# Mutations in a nanobody designed against a DeoR/GntR family regulator

The target is a DeoR/GntR family transcriptional regulator from Gammaproteobacteria.

Target sequence: MSLTELTGNPRHDQLLMLIAERGYMNIDELANLLDVSTQTVRRDIRKLSEQGLITRHHGGAGRGFQRR

Starting nanobody, numbered sequentially along the chain: QVQLVESGGGMVQPGGSLRLSCAASGFTLEILGTMWVRRAPGKGPEWVSTINVSGGTISYADSVKGRFTISRDNAKNTLYLQMNSLKPEDTALYYCATLSLYSDELFFHWGQGTQVTVSS

Backbone model:
């Protein structure tokens, strides 16, 4: 999967690719895989959300859709 | 439960136009940013366009700027991609997608896709 040109940030592109491959990822697991702090991952998520690439959901309904 | 269903694909000649639709259920597009992604035969996914939650920020890949227009109809909970001046290289399976955060979990949602074929 090549989303590299989407953000212009290699770590952001790698983050998106990891989640797309698995269907879901926990922030702590992302931090471990990317070898950064969880605060760095949260900062990345905030920036991606401002670009419209990540949306915050309320409630737990989305958790089950990717686990098949 | 989140569901995205794409439609509006088809066969067109170069220079033609199509409008793709993405119907959302289980959530409202007013609370989710969404994107269009495409997969050409034998190639990986390529980002096409993004619209944020407020609708105030819209982005396009360079390969489609000036030809494609993303829009959203909140009353119908539907995302659109207007594709004009289509070229053979636009042939692909087109998906709408959203990346969601619930607590500290990130989920990638996409539909089944709709096929666009541009051939002379």

All structures and binding effects described here are computed predictions, and experiments might show otherwise.

## 1. Asn52 to Pro and Phe108 to Glu

The starting nanobody is the first reference. Its CDR2 residue Asn52, which grazes target Glu50 and Gly52, becomes Pro. Its CDR3 residue Phe108, which rests on target Ile19 and Ala20 and forms a backbone hydrogen bond with Gly23, becomes Glu. Predicted binding is far weaker, and no reliable binding mode emerges. A charge on a nonpolar patch is a likely cause, although the mutations are not separated here.

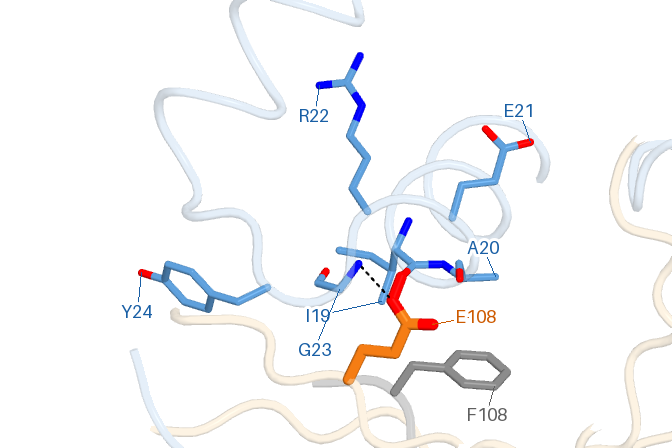
Phe108 to Glu near target Ile19, Ala20 and Gly23, with the old side chain gray, the new one orange and target residues blue. In every panel, a dashed line is a polar contact in that particular model; some don't hold up in repeat predictions, and the text doesn't count them.

## 2. Leu106 to Ile

Leu106 in CDR3 lies against target Ile19, Ile45 and Ile54 and pairs with the backbone of Met25. Mutation to Ile is predicted to strengthen binding, and this candidate becomes the reference. Ile106 keeps these contacts except Ile54, while the binder's framework Trp47 gains a hydrogen bond to target Ser2 and packing against Ser2 and Leu53. The altered branching may let the nanobody settle differently.

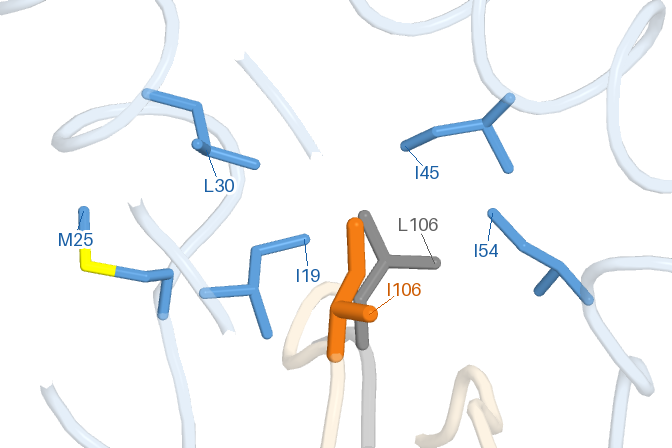
Leu106 to Ile among target Ile19, Met25, Ile45 and Ile54.

## 3. Leu32 to Ile and Tyr102 to Ser

Ile replaces CDR1 Leu32, which touches target Thr55, His57 and Phe65, and Ser replaces CDR3 Tyr102, which hydrogen-bonds to the backbone of target Gly59 and covers Gly59 and Gly62. The pair is predicted to be harmful. Ile32 retains only Thr55, Ser102 merely brushes His57, and binder Gly33 loses its hydrogen bond to Thr55. Reduced reach at either position could be responsible.

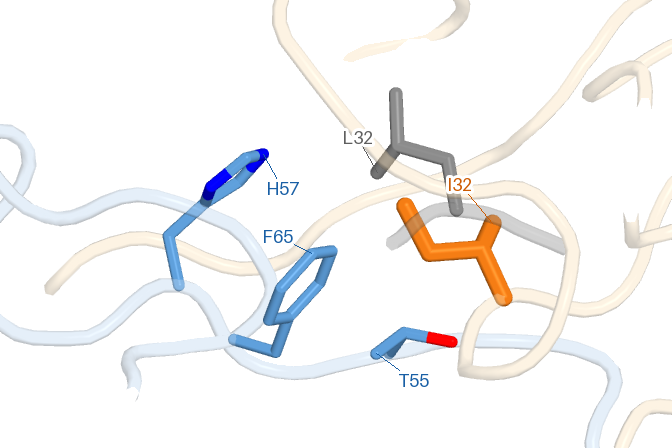
Leu32 to Ile beside target Thr55, His57 and Phe65.

## 4. Leu99 to Tyr and Phe107 to Leu

In CDR3, Leu99 contacts target Ile19 and Ile54 and pairs with the Thr55 backbone, while Phe107 meets target Tyr24, Phe65, Gln66 and Arg67. Changing them to Tyr and Leu, respectively, is predicted to destabilize the complex greatly. The nanobody cannot be placed with confidence. Tyr may crowd a site suited to an aliphatic chain, and Leu may cover less surface than a ring.

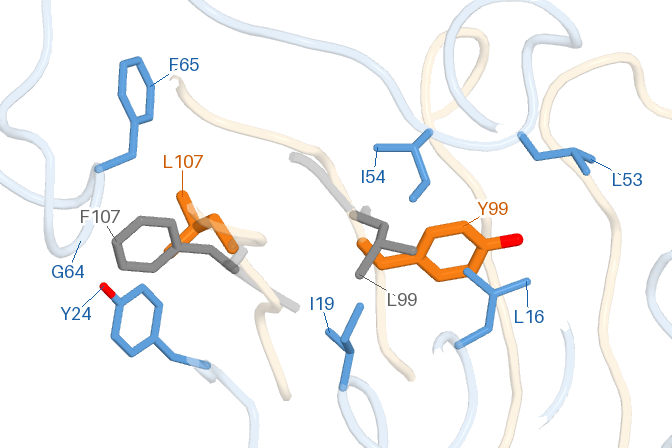
Leu99 to Tyr and Phe107 to Leu with target Ile19, Tyr24, Ile54 and Phe65.

## 5. Phe108 to Trp

Binder Phe108, seated against target Leu16, Ile19, Ala20 and Gly23 in the reference, is enlarged to Trp. Predicted binding is much weaker, with no well-defined arrangement of the partners. Since Trp is also aromatic and largely nonpolar, the site appears to select for size and shape as well as hydrophobicity.

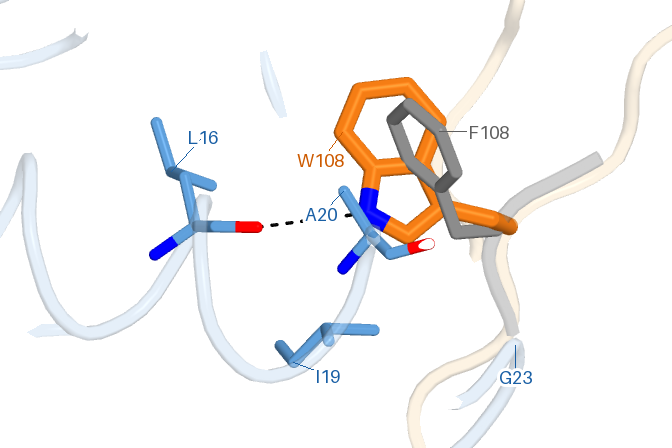
Phe108 to Trp against target Leu16, Ile19, Ala20 and Gly23.

## 6. Asp104 to Gln

Asp104 in CDR3 forms a salt bridge with target Arg42, and both touches Ile27 and pairs with its backbone. Mutation to Gln is predicted to weaken binding. The new contacts are uncertain, but a neutral amide cannot keep the salt bridge, and its extra length may disturb the backbone pairing.

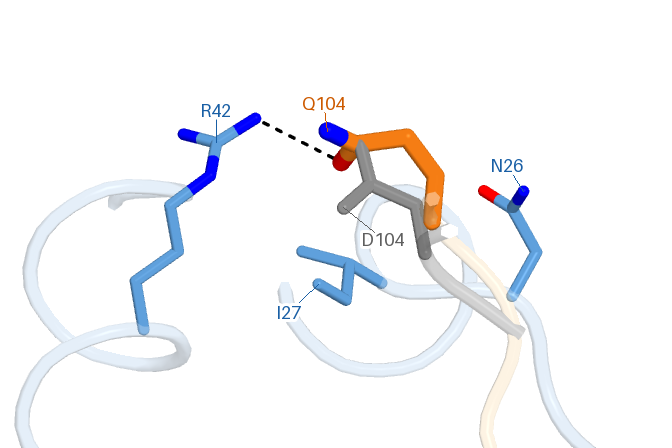
Asp104 to Gln near target Asn26, Ile27 and Arg42.

## 7. Ser59 to Val

This candidate puts Val at CDR2 Ser59, which leans on target Leu6. The mutation is predicted to be harmful. Val59 still touches Leu6, and binder Tyr102 gains contact with target Arg63, so the contacts do not explain the result.

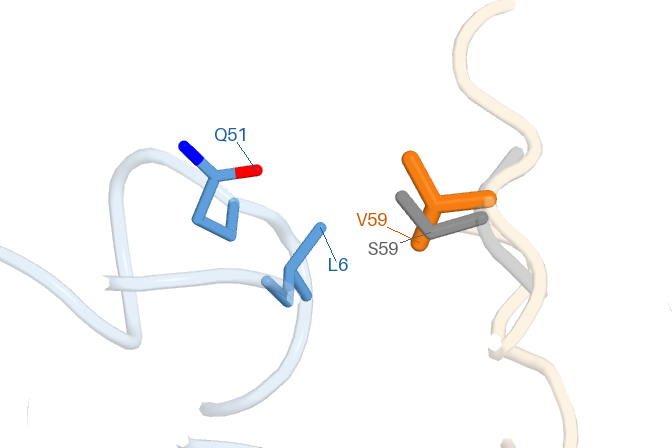
Ser59 to Val beside target Leu6 and Gln51.

## 8. Tyr102 to Ser and Ile106 to Gly

Binder Tyr102, lying over target Gly59 and Gly62, becomes Ser, and binder Ile106, set against target Ile19 and Ile45, becomes Gly. Together they are predicted to weaken binding severely, leaving the interface unresolved. Gly removes a hydrophobic side chain and probably loosens the backbone that pairs with target Met25, though Ser102 may also contribute.

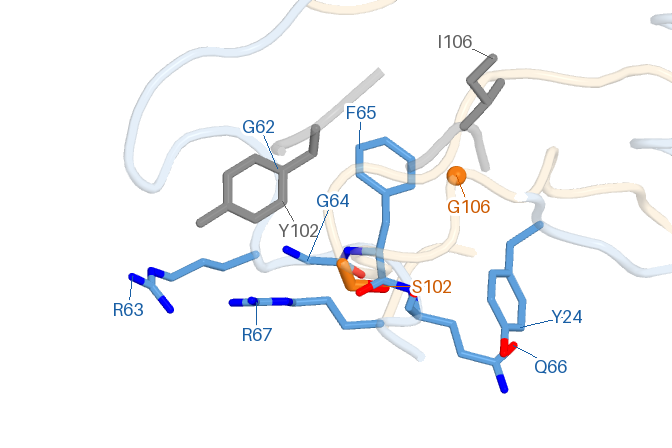
Ile106 to Gly and Tyr102 to Ser, laid onto the reference pose, with target Tyr24, Gly62, Arg63 and Phe65.

## 9. Glu105 to Arg

Glu105 in CDR3 has only glancing contact with target Met25, Asn26 and Arg67. With Arg in its place, predicted binding is weaker, and no dependable pose is obtained. Repulsion from target Arg67 is conceivable, but any such penalty may depend on how the loop sits in this particular reference.

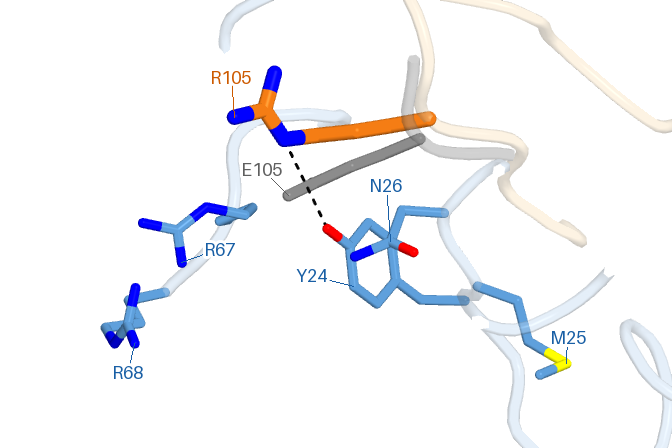
Glu105 to Arg near target Tyr24, Asn26, Arg67 and Arg68.

## 10. Phe107 to Tyr

Mutation to Tyr adds a hydroxyl to binder Phe107, whose ring meets target Tyr24, Phe65, Gln66 and Arg67. The change is predicted to destabilize the complex. Tyr107 keeps only Tyr24, and binder Met35 and Trp47 lose hold of target Leu53 and Ser2, respectively. Accommodating the polar group may shift the ring and the nanobody with it.

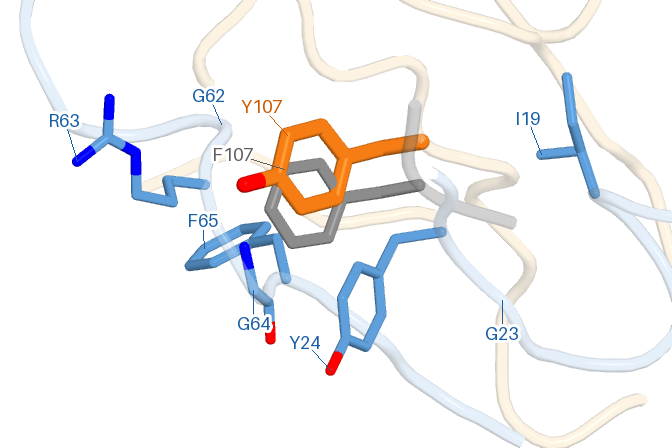
Phe107 to Tyr with target Tyr24, Arg63 and Phe65.

## 11. Tyr102 to Ser and Phe108 to Asp

Ser replaces binder Tyr102 at the target's Gly59 and Gly62, and Asp replaces binder Phe108 at the target's Leu16, Ile19, Ala20 and Gly23. Predicted binding is far weaker. No trustworthy geometry results, but a short carboxylate is probably a poor cover for this nonpolar helical surface, and losing the Tyr102 ring may add to the cost.

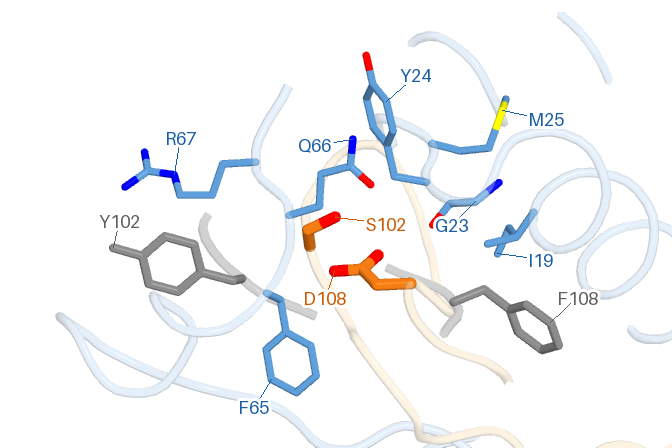
Phe108 to Asp and Tyr102 to Ser, overlaid on the reference pose, with target Ile19, Gly23, Tyr24 and Phe65.

## 12. Tyr102 to Ser and Phe108 to Glu

The same binder residues, with the same contacts in the reference, now become Ser and Glu. This pair too is predicted to be very harmful, and its placement is uncertain. The longer acid brings no rescue, consistent with a need for a fitted nonpolar group at position 108, although neither acid is tested alone.

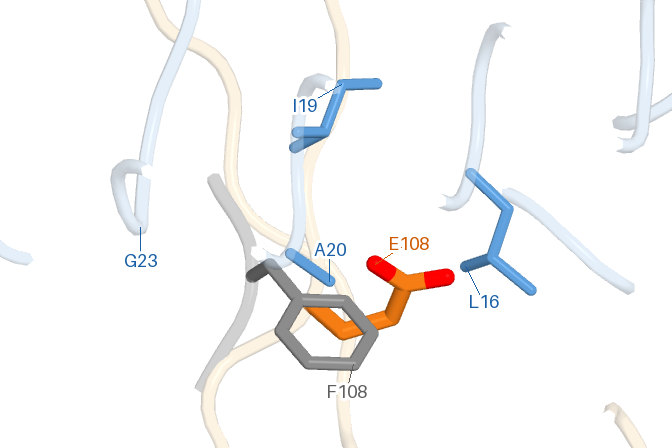
Phe108 to Glu, superimposed on the reference pose, beside target Leu16, Ile19, Ala20 and Gly23.

## 13. Gly33 to Glu and Ile106 to Val

CDR1 Gly33, whose backbone hydrogen-bonds to target Thr55, becomes Glu, while binder Ile106, against target Ile19 and Ile45, shortens to Val. The mutations are predicted to destabilize the complex greatly, and the new contacts cannot be assigned. Glu may lack room so close to the target strand, Val may underfill the hydrophobic site, or both.

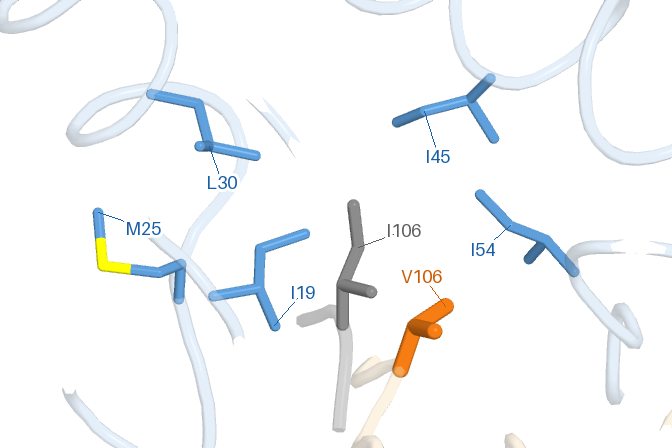
Ile106 to Val, laid onto the reference pose, among target Ile19, Met25, Ile45 and Ile54.

## 14. Glu105 to Gln and Phe107 to Leu

Gln replaces binder Glu105, which skims target Met25, Asn26 and Arg67, and Leu replaces binder Phe107, which contacts target Tyr24 and Phe65 through Arg67. Predicted binding is weaker. Gln105 touches and hydrogen-bonds to Tyr24, but Leu107 reaches only Tyr24, and binder Ser100 parts from target Phe65. The lost packing may outweigh the new bond.

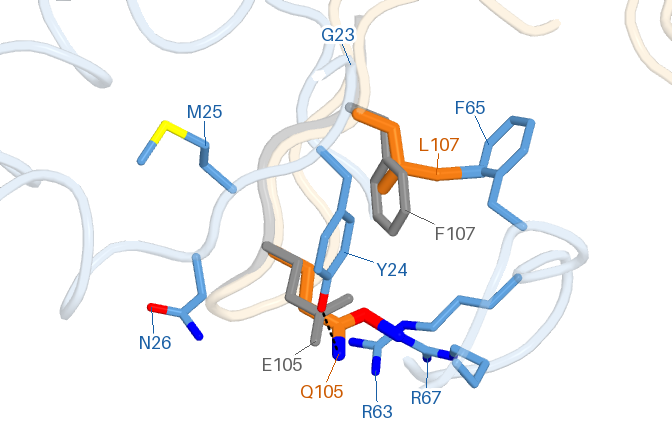
Phe107 to Leu and Glu105 to Gln near target Tyr24, Asn26, Phe65 and Arg67.

## 15. Asn52 to Pro and Ser100 to Glu

Binder Asn52, in light contact with target Gly52, becomes Pro, and CDR3 Ser100, against target His57 and Phe65, becomes Glu. The pair is predicted to stabilize the complex and joins Ile106 in the new reference. Glu100 hydrogen-bonds to His57, which binder Tyr102 now also touches, while Pro52 remains peripheral. The new bond or a stiffer CDR2 could account for the gain. That Pro is accepted here also points to Glu108 as the main liability in candidate 1.

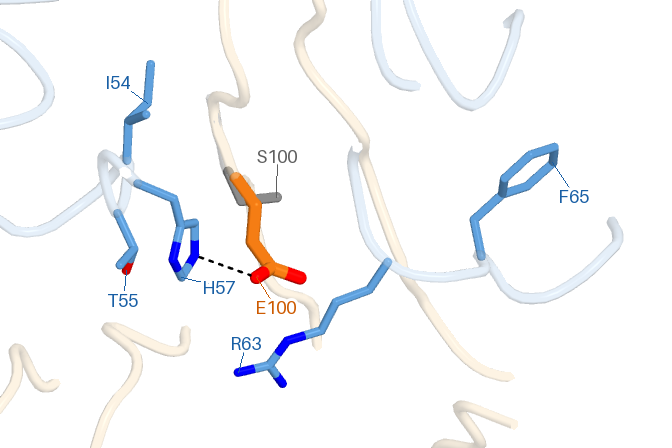
Ser100 to Glu beside target Thr55, His57 and Phe65.

## 16. Leu32 to Asp

Binder Leu32, which rests on target Thr55 in this reference, is mutated to Asp. This is predicted to weaken binding sharply. Asp32 scarcely reaches Thr55, and binder Trp47 loses its contacts with target Ser2 and Leu3. A short, charged side chain probably cannot supply the nonpolar packing that helps seat CDR1.

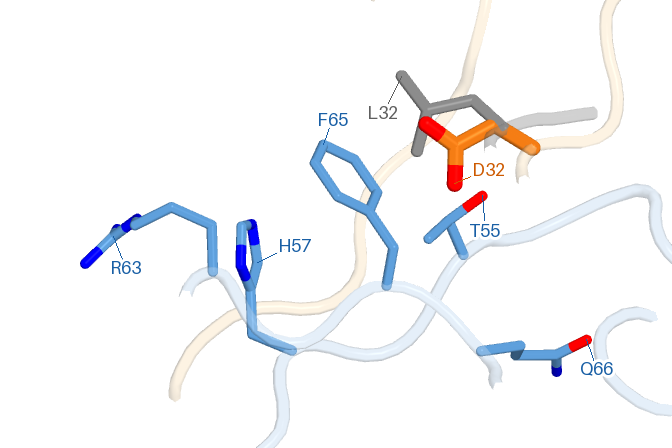
Leu32 to Asp near target Thr55, His57 and Phe65.

## 17. Phe27 to Asp and His109 to Asn

CDR1 Phe27, which has no persistent target contact, becomes Asp, and CDR3 His109, which lies on target Phe65, becomes Asn. The combination is predicted to be harmful. Asp27 stays off the target, Asn109 only grazes target Gln66, and binder Met35 and Trp47 lose contacts. Either lost packing on Phe65 or weaker internal support for CDR1 could be the cause.

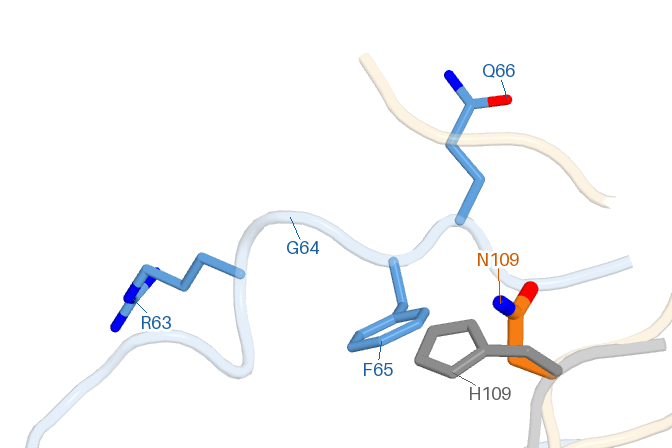
His109 to Asn beside target Phe65 and Gln66.

## 18. Glu105 to Arg and Ile106 to Leu

Binder Glu105, loosely adjoining target Tyr24, Met25 and Asn26, becomes Arg, and binder Ile106, against target Ile19 and Ile45, returns to Leu. Predicted binding is stronger, and both mutations are kept. Arg105 lies against Tyr24 and hydrogen-bonds to it, Leu106 regains target Ile54, and binder Trp110 meets target Ala20. Given candidates 2 and 9, the preferences at these neighboring positions seem to depend on each other, or on Pro52 and Glu100.

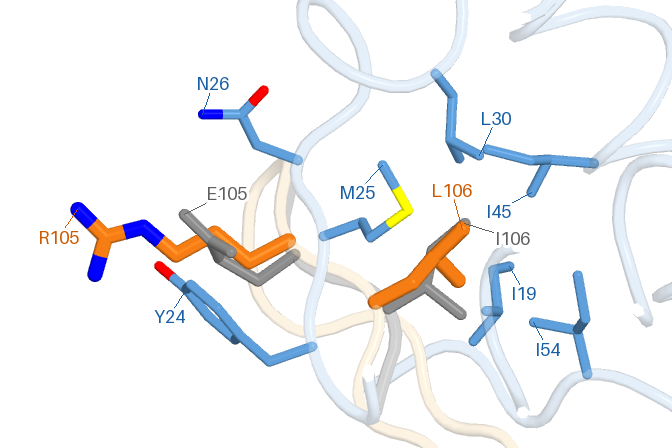
Ile106 to Leu and Glu105 to Arg with target Ile19, Tyr24, Ile45 and Ile54.

## The preferred design and what the target favors

Candidate 18 is the best of the series, with far stronger predicted binding than the starting nanobody. It differs from the start by Asn52 to Pro, Ser100 to Glu and Glu105 to Arg.

Final sequence: QVQLVESGGGMVQPGGSLRLSCAASGFTLEILGTMWVRRAPGKGPEWVSTIPVSGGTISYADSVKGRFTISRDNAKNTLYLQMNSLKPEDTALYYCATLELYSDRLFFHWGQGTQVTVSS

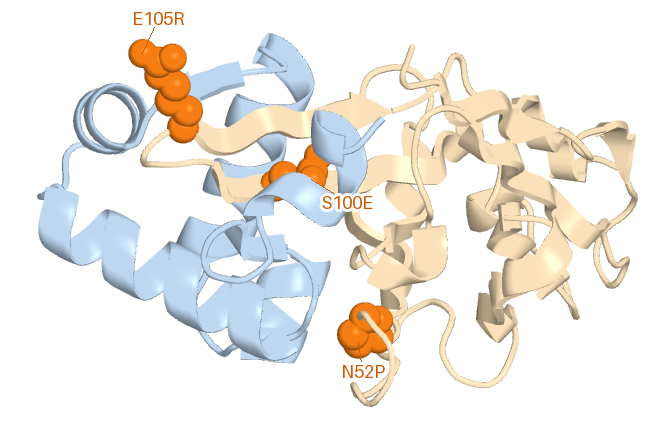
The final complex, with the target pale blue, the binder pale orange and side chains that differ from the start as orange spheres.

CDR3 carries most of the modelled interface. The backbones of binder Leu99 and Leu101 pair with the target strand at Thr55 and His57, and those of Asp104, Leu106 and Phe108 pair with target Ile27, Met25 and Gly23. Binder Leu32 and Gly33 add contacts at target Thr55, while Met35, Trp47 and Thr50 gather around target Leu53.

The predictions favor closely fitted nonpolar side chains around target Ile19: Leu at binder position 99, Leu or Ile at 106 according to context, and Phe at 108. They also favor keeping Leu32, Phe107 and Asp104, although the salt bridge from Asp104 is absent in the final model. Hydrogen-bonding partners for target His57 and Tyr24, here Glu100 and Arg105, are favored in combination with their accompanying mutations.

In the binder, the predictions argue against acids at 32 or 108, Trp at 108, Tyr at 107, Gln at 104 and Val at 59. On the less direct evidence of paired mutations, they also discourage enlarging Gly33 or Leu99 and shrinking the side chains at 102, 106 or 107.